The nanobody covered a patch of its target, a carrier domain-containing protein from Pseudomonas, that ran from a loop near the N-terminus across a helix face to a second loop. This surface mixed hydrophobic side chains with charged ones. Every structure and effect described here came from computational prediction, and none was measured.

Target: MGLSVVEISVEAKVAYILSEYLGVSCKLESCLRIVEDLNVDSMGVVEIVVLIGEEFDIEVPPDQVARWRSVMDIINTVQDVLRR

Starting nanobody: QVQLAETGGGLVQPGGARTLSCAASESISSFLAMGWYRQAPGKPRELVAEIAFTGRTKYGDSLKGRFTISRDNAANTVNLQMNNLAPEDTALYYCNARLPDGVDYVDYWGQGTQVTVSS

Here is the predicted structure of the unmutated complex.
């Protein structure tokens, strides 16, 4: 029997990766701010960059990482790099 | 709407082994995670094992490394290998799947399969 396949969106993948890294069981909204709402420090940002780069097989641009404020910024970075 | 079907439950002697299998009605490559939970009478449901789309696994604290979760994409199943079973493992075991719902997720549950460890 054939099975339908629905691709997991970049948004959903990023949100789940972050929730696992943070150890939270709750779902993450893309508007949440990385430092102010999620309490991620500078080492945490570096670790997130590694996790994102590995999952999507990309090099995350350092200039974009420096401007990350929210979960949406991470999502946009991944989407932008995948289009290149 | 996702349907989950557990198989492999039943009666087993202490020290024995058992493999539970959960078949999904949709491709498991579309899920954020799948896993197993269990509930014994009078106790809350507890995590047994989970495998995420990343391949990362996690296990409940009380299992002492006796259980292993794995994903079989060809069979479209998630399996739980249970070893060295003891009476405290007697429970109704539920398959769980987490599907994306925007930036959130929705949980689906199977009906459960009973594992009974008796002397």
């Amino acid at each position: 029997m054939g099975l339908s396949v629905v691709e997991i969106s970049v948004e959903a993948k990023v949100a789940y990766i972050l929730s696992e890294y943070l150890g939270v069981s709750c779902k993450l909204e893309s508007c949440l701010r990385i430092v102010e709402d999620l309490n991620v420090d500078s080492m945490g940002v570096v670790e997130i960059v590694v996790l994102i780069g590995e999952e999507f097989d990309i090099e995350v641009p350092p200039d974009q990482v420096a401007r990350w404020r929210s979960v949406m910024d991470i999502i946009n970075t991944v989407q932008d790099v995948l289009r290149r | 709407q996702v349907q989950l079907a557990e198989t492999g439950g039943g009666l087993v002697q202490p020290g024995g082994a058992r493999t539970l299998s959960c078949a999904a009605s949709e491709s498991i490559s579309s899920f954020l995670a799948m896993g197993w939970y269990r509930q014994a009478p009078g106790k809350p449901r507890e995590l047994v094992a989970e495998i995420a789309f990343t391949g990362r696994t996690k296990y409940g604290d009380s299992l002492k490394g006796r259980f292993t979760i794995s994903r079989d994409n060809a069979a479209n199943t998630v399996n739980l290998q249970m070893n060295n079973l003891a009476p405290e493992d007697t429970a109704l075991y539920y398959c769980n799947a987490r599907l994306p719902d925007g930036v959130d997720y929705v949980d689906y549950w199977g009906q459960g399969t009973q594992v009974t460890v008796s002397s």

Residues are numbered sequentially along each chain, without an antibody numbering scheme, and all mutations were in the nanobody. Its CDR1 loop lay along target residues Ser4 to Val6, CDR2 faced the helix bearing target Tyr16, and CDR3 reached target Ala12 and Lys27. Each variant was made from, and compared with, the current lead, initially this starting design.

## Variant 1

E26Q + E50Y + V103G, one mutation in each CDR, was expected to reduce affinity. The model could not place the variant reliably, so its new contacts were unknown. Binder Glu50 had hydrogen-bonded to target Tyr16, despite lying near the like-charged target Glu20, while binder Glu26 and Val103 had only grazed the surface. Tyrosine may have been too bulky at position 50, but the three effects could not be separated.

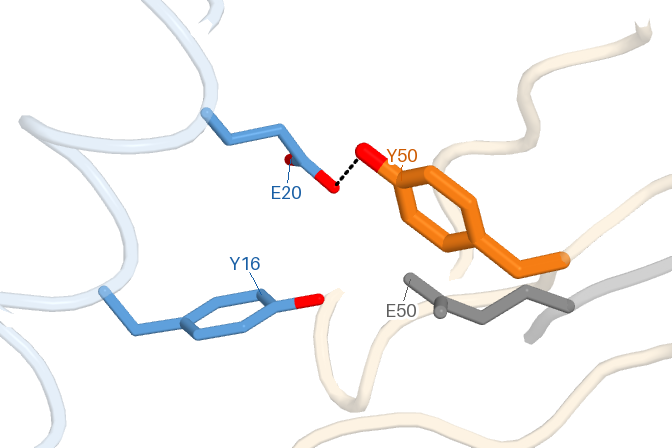
E50Y beside target Tyr16 and Glu20, with the old side chain gray, the new one orange and target residues blue. Each close-up shows one of several predicted models, with close polar atoms joined by dashes; a bond that most other predictions lack is treated as absent in the text.

## Variant 2

With A33W in CDR1, computed binding went down. The small binder alanine had just brushed target Tyr16, and the tryptophan variant had no dependable pose. A large indole ring probably lacked room there.

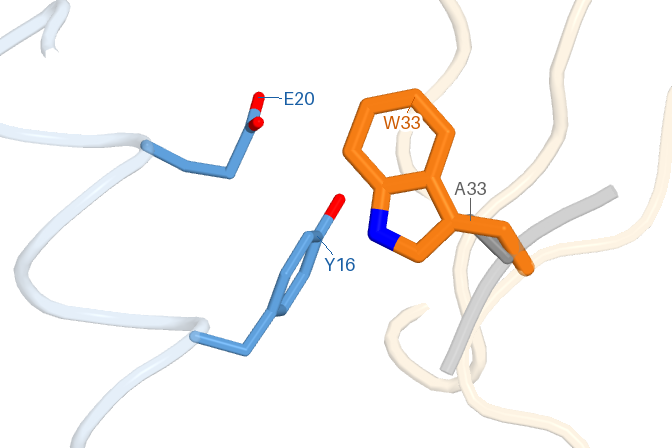
A33W near target Tyr16 and Glu20.

## Variant 3

E26Q + F53M + Y105D was less likely to bind, by the model, and its placement was uncertain. In CDR2, binder Phe53 had nestled among target Ile8, Lys13, Tyr16, Ile17 and Glu55. In CDR3, binder Tyr105 had rested on target Lys27 and hydrogen-bonded to the backbone of target Ser25. Losing either ring could have mattered more than changing the peripheral Glu26.

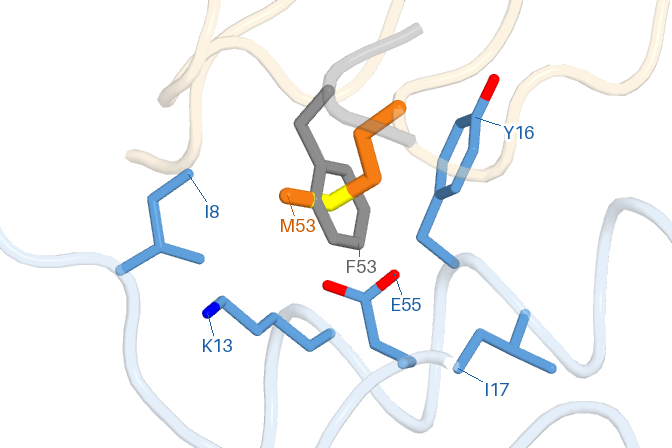
F53M among target Ile8, Lys13, Tyr16, Ile17 and Glu55.

## Variant 4

E26S in CDR1 left predicted binding about the same, and was not kept. The binder glutamate had skimmed target Leu3 and Ser4, and serine made no lasting contact, suggesting that this position contributed little.

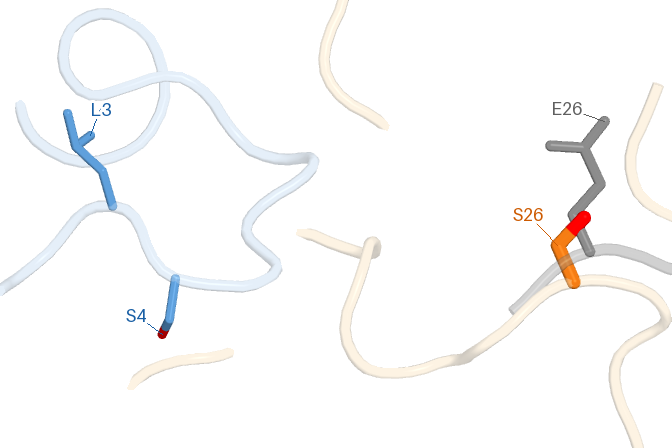
E26S near target Leu3 and Ser4.

## Variant 5

For F53D in CDR2, the predicted effect was negative, and no reliable complex emerged. This single mutation tested the binder ring directly. Aspartate offered little nonpolar surface to target Ile8, Tyr16 and Ile17, and would have brought a negative charge near target Glu55. Both features plausibly counted against it.

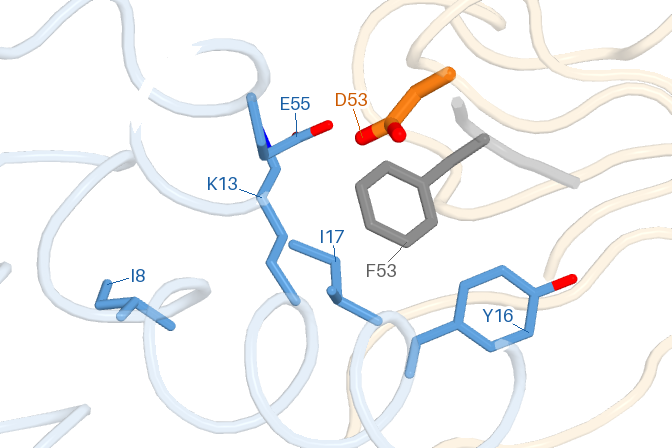
F53D with target Ile8, Lys13, Tyr16, Ile17 and Glu55.

## Variant 6

S27W + P100W + D104Y lowered computed binding and left the pose unresolved. Binder Ser27 in CDR1 had touched target Val5 and formed a main-chain hydrogen bond with target Ser4. In CDR3, Pro100 had sat against target Ala12, and Asp104 had grazed target Lys27. Three added aromatic rings may have crowded the interface, and replacing proline may have loosened the loop.

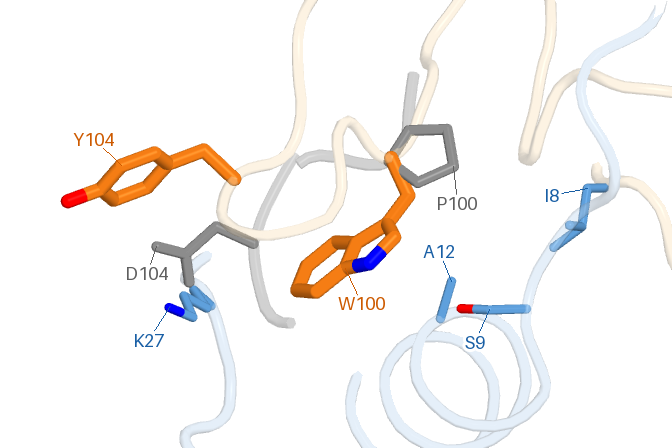
P100W and D104Y with target Ile8, Ser9, Ala12 and Lys27.

## Variant 7

The combination L32I + P100I + Y105R was expected to reduce affinity. Binder Leu32 in CDR1 had leaned on target Tyr16, while Pro100 and Tyr105 had held CDR3 against target Ala12 and Lys27. Isoleucine preserved hydrophobicity but changed the shape at two sites. Without a trustworthy pose, the cause remained open.

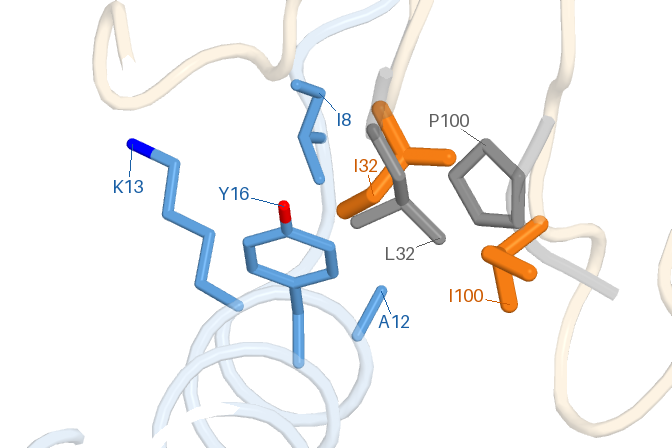
L32I and P100I near target Ile8, Ala12, Lys13 and Tyr16.

## Variant 8

Y105R alone, in CDR3, made no appreciable difference to computed binding and was not adopted. The binder arginine gave up tyrosine's contacts with target Ser25 and Lys27 for a salt bridge to target Glu20. Binder Lys58 also paired with that glutamate, and binder Leu32 and Ala52 gained nonpolar contacts. However, binder Ser30 lost its hydrogen bond to target Val6, and binder Pro100 left target Ala12. Gains and losses apparently cancelled.

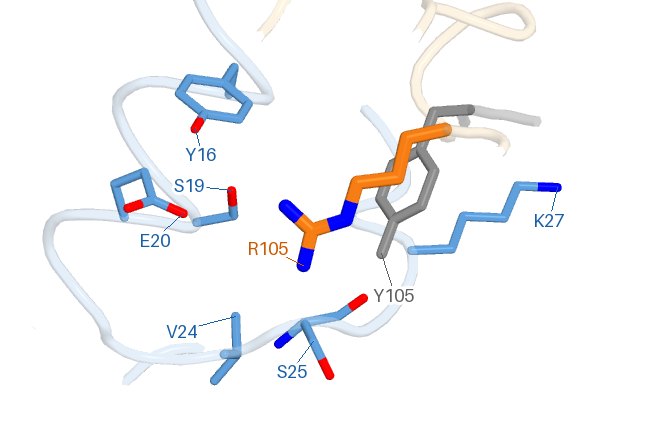
Y105R with target Tyr16, Ser19, Glu20, Val24, Ser25 and Lys27.

## Variant 9

S30D + L32I + T54Q made binding less likely, by the model, which found no convincing arrangement. Binder Ser30 in CDR1 had hydrogen-bonded to the backbone of target Val6, which a charged aspartate may have suited poorly. Leu32 was again altered next to target Tyr16, whereas Thr54 in CDR2 had been only marginally involved. No single mutation could be blamed.

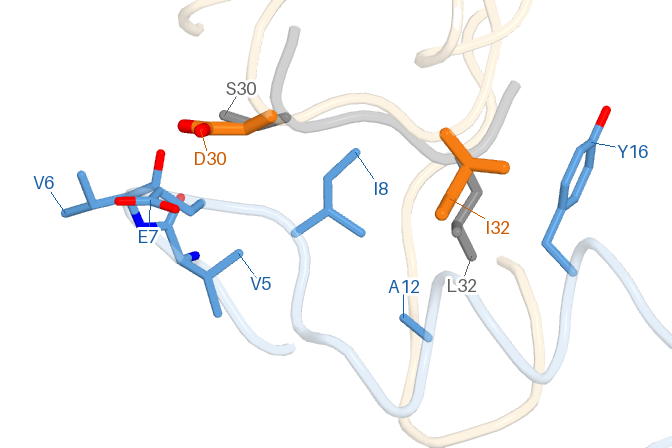
S30D and L32I beside target Val5 to Ile8, Ala12 and Tyr16.

## Variant 10

After F53S + T54V + R98K, computed binding fell, and the complex could not be modelled with confidence. Binder Thr54 had lightly touched target Ile17, Glu20 and Glu55, and Arg98 in CDR3 had brushed target Tyr16. Shrinking Phe53 to serine was the likeliest cause, given the result with aspartate.

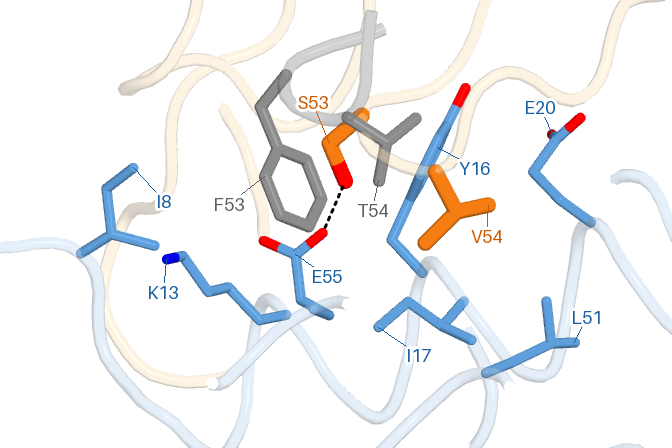
F53S and T54V with target Ile8, Lys13, Tyr16, Ile17, Glu20 and Glu55.

## Variant 11

F31L + L32Q + F53Y had a negative predicted effect and gave no credible pose. Binder Phe31 in CDR1 had only grazed target Ile8. The other mutations introduced polar groups where binder Leu32 and Phe53 had met target Tyr16. Burying such groups without partners is costly, although neither was tested alone.

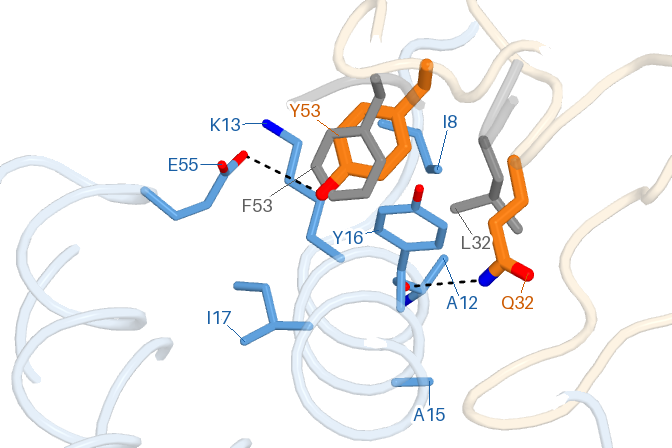
F53Y and L32Q near target Ile8, Ala12, Lys13, Tyr16, Ile17 and Glu55.

## Variant 12

S27Y + L32D + Y105R was expected to weaken affinity, and its pose was undetermined. Since Y105R alone had been neutral, suspicion fell on CDR1. Aspartate would have put a charge against the ring of target Tyr16, and tyrosine might have disturbed the main-chain pairing with target Ser4.

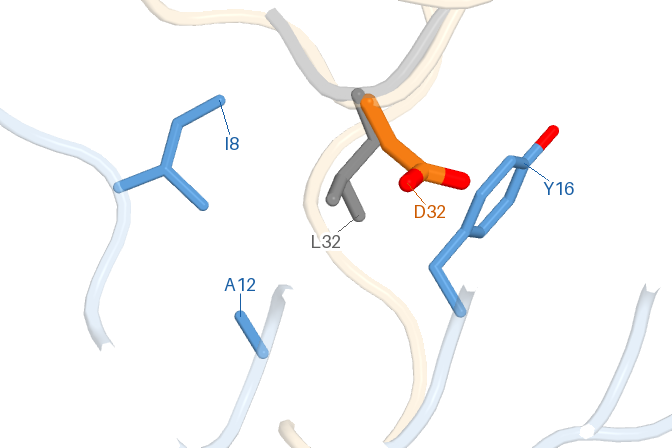
L32D laid onto the earlier design's pose, with target Ile8, Ala12 and Tyr16.

## Variant 13

S30L + V103L + V106I was expected to enhance affinity, and became the current lead. In CDR3, binder Val103 had scarcely reached target Lys27, but leucine settled against target Glu11, Ala15, Leu28, Glu29 and Ser30. Binder Leu30 in CDR1 still touched target Val6, without serine's hydrogen bond, and Ile106 stayed clear of the target.

Elsewhere, binder Leu32 reached target Ile8, Arg98 hydrogen-bonded to target Tyr16, and Tyr105 moved onto that ring, losing its bond to target Ser25. The extra surface buried by Leu103 was a plausible source of the gain, though it was not isolated.

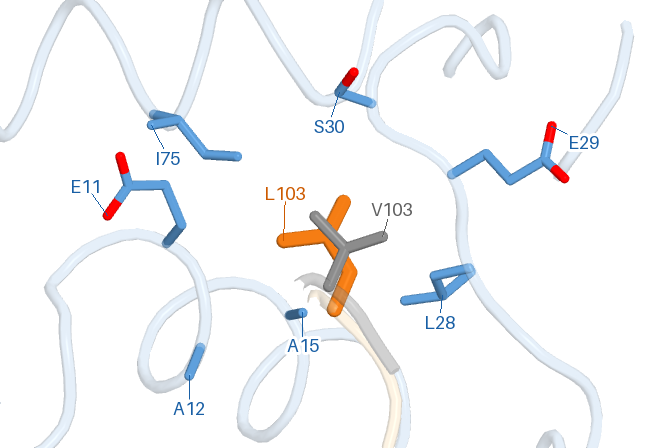
V103L with target Glu11, Ala12, Ala15, Leu28, Glu29, Ser30 and Ile75.

## Variant 14

With L32I alone in CDR1, computed binding went down. The binder isoleucine kept target Ile8 and Tyr16 and added Ala12, while binder Ala52 met target Tyr16 and Lys58 paired with target Glu20. Yet binder Arg98 and Tyr105 both lost their hold on target Tyr16. Branching closer to the backbone may have shifted the fit around that ring, and may also have contributed to the earlier L32I results.

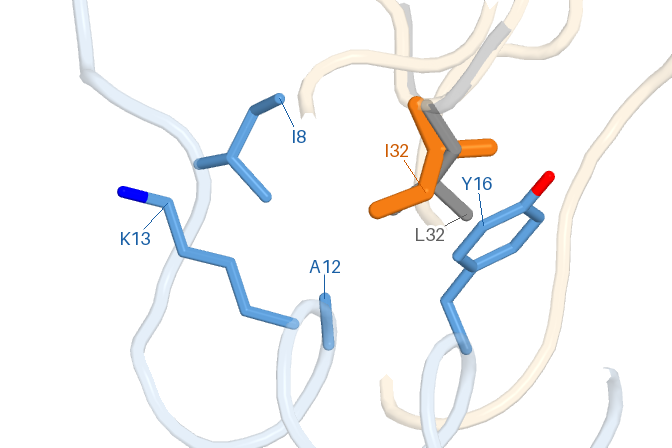
L32I with target Ile8, Ala12, Lys13 and Tyr16.

## Variant 15

T54H + R56I + R98K was more likely to bind, by the model, and replaced the current lead. In CDR2, binder His54 lightly touched target Ile17 as well as Glu55, and position 56 remained out of contact. In CDR3, lysine lost arginine's hydrogen bond to target Tyr16. Binder Leu32 gained target Ala12, and Lys58 formed a salt bridge with target Glu20. Both of these contacts had also appeared with L32I, so they did not explain the improvement on their own.

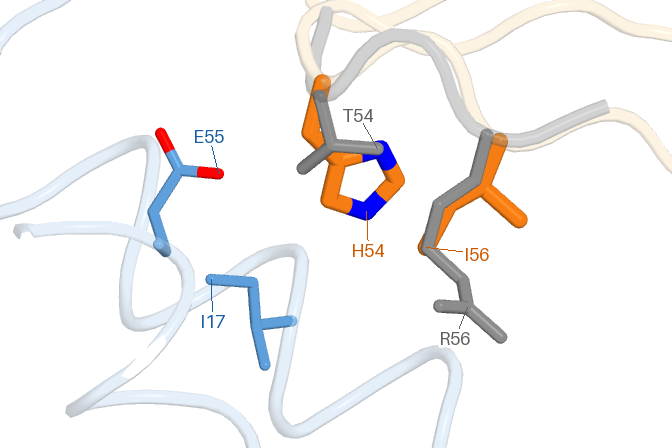
T54H and R56I with target Ile17 and Glu55.

## Variant 16

The predicted effect of T57E in CDR2 was neutral, so the current lead stood. Neither threonine nor glutamate engaged the target steadily, which probably explained why the added charge was tolerated.

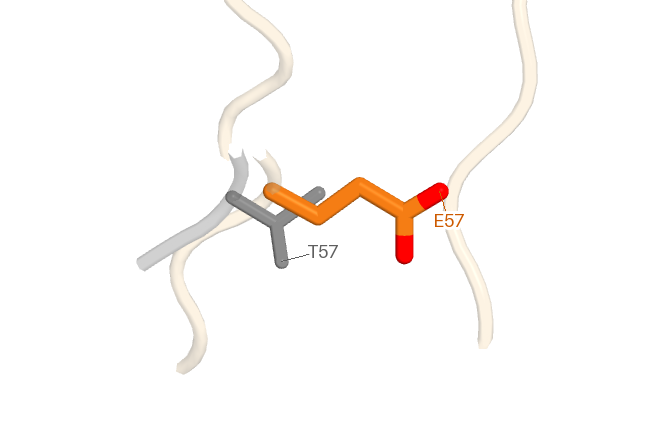
T57E, with no target residue close enough to be drawn.

## Variant 17

D104E in CDR3 was expected to reduce affinity. The binder aspartate had only skimmed target Lys27, whereas the longer glutamate lay against it. Closer contact with an opposite charge would ordinarily seem helpful, so the contacts did not account for the result.

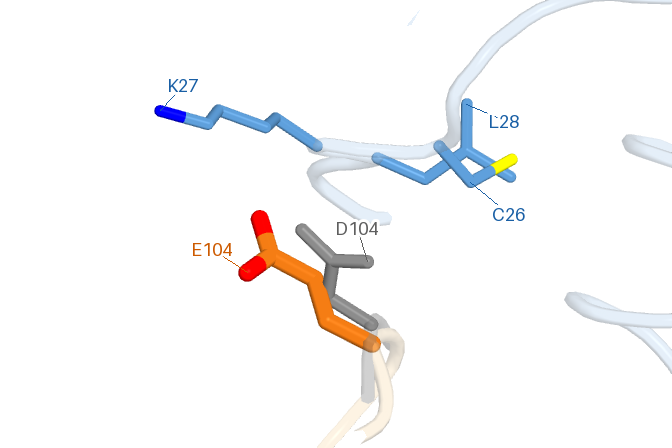
D104E beside target Cys26, Lys27 and Leu28.

## Variant 18

Y105T in CDR3 raised computed binding and was carried into the current lead. The binder tyrosine had pressed against target Tyr16, which threonine hardly reached. Meanwhile, binder Asp104 came to rest on target Leu28 and hydrogen-bonded to its backbone, and binder Leu30 gained target Val5. The smaller side chain may have let the loops settle better, a benefit that the long arginine would not have offered.

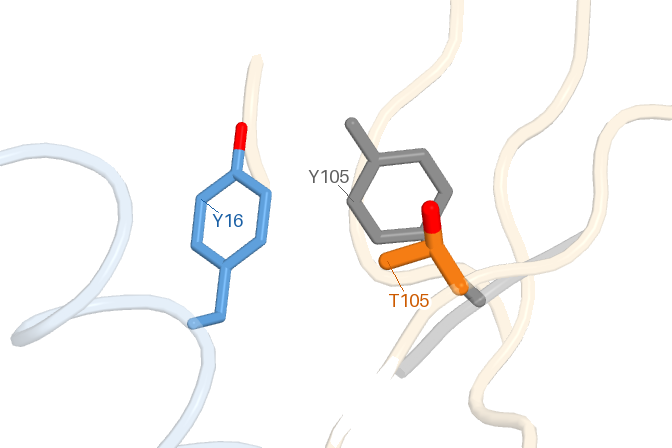
Y105T near target Tyr16.

## Variant 19

For L32V + E50V + L103F, the predicted effect was strongly negative. Binder Phe103 spread farther than leucine, reaching target Val71 and Ile75, but lacked its backbone hydrogen bond to target Glu29. Binder Val32 lost target Ala12, and Val50 made no stable contact, although it removed the like charge near target Glu20.

Binder Asp104 traded its hold on target Leu28 for a salt bridge to Lys27, and binder Leu30 left target Val5. The larger ring may have displaced CDR3, but either valine could also have been responsible.

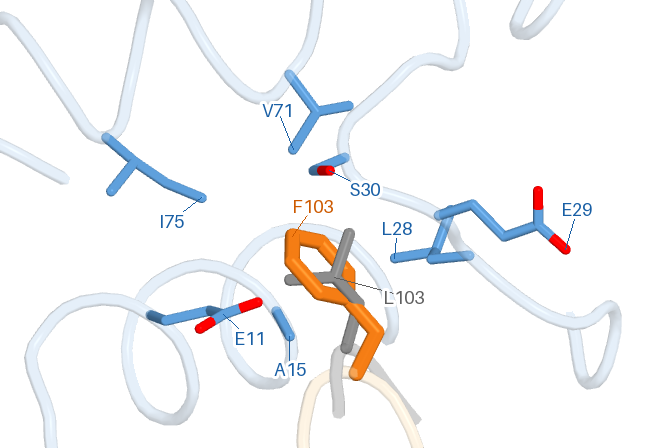
L103F with target Glu11, Ala15, Leu28, Glu29, Ser30, Val71 and Ile75.

## The final design

Variant 18 was the best overall, carrying S30L + T54H + R56I + R98K + V103L + Y105T + V106I. Its computed binding was far better than that of the starting design, though the modelled interface was only moderately confident.

Final nanobody: QVQLAETGGGLVQPGGARTLSCAASESISLFLAMGWYRQAPGKPRELVAEIAFHGITKYGDSLKGRFTISRDNAANTVNLQMNNLAPEDTALYYCNAKLPDGLDTIDYWGQGTQVTVSS

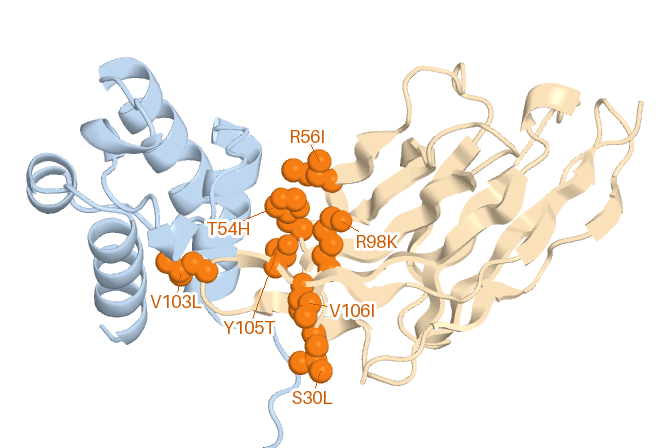
The final complex, with the target pale blue, the binder pale orange and side chains that differ from the start as orange spheres.

The predictions favored a hydrophobic center around target Ile8, Ala12, Tyr16 and Ile17, covered by binder Leu32, Ala52, Phe53 and Pro100. Every variant that replaced Leu32 or Phe53 fared worse, although only L32I and F53D were tested singly. On the flanks, the favored design placed binder Leu30 along target Val5 to Glu7, and Leu103 against target Ala15, Leu28 and Glu29.

Polar contacts framed these patches. Binder Ser29 and Asp104 hydrogen-bonded to the backbones of target Val6 and Leu28, and binder Lys58 paired with target Glu20. Threonine was preferred to tyrosine at binder position 105, while positions 26 and 57 tolerated the substitutions tried.

The predictions argued against charge in the hydrophobic center, tryptophan at binder position 33 and a longer acid at 104. Above all, they favored side chains that fitted with their neighbors, since an extra contact or salt bridge did not reliably raise computed binding.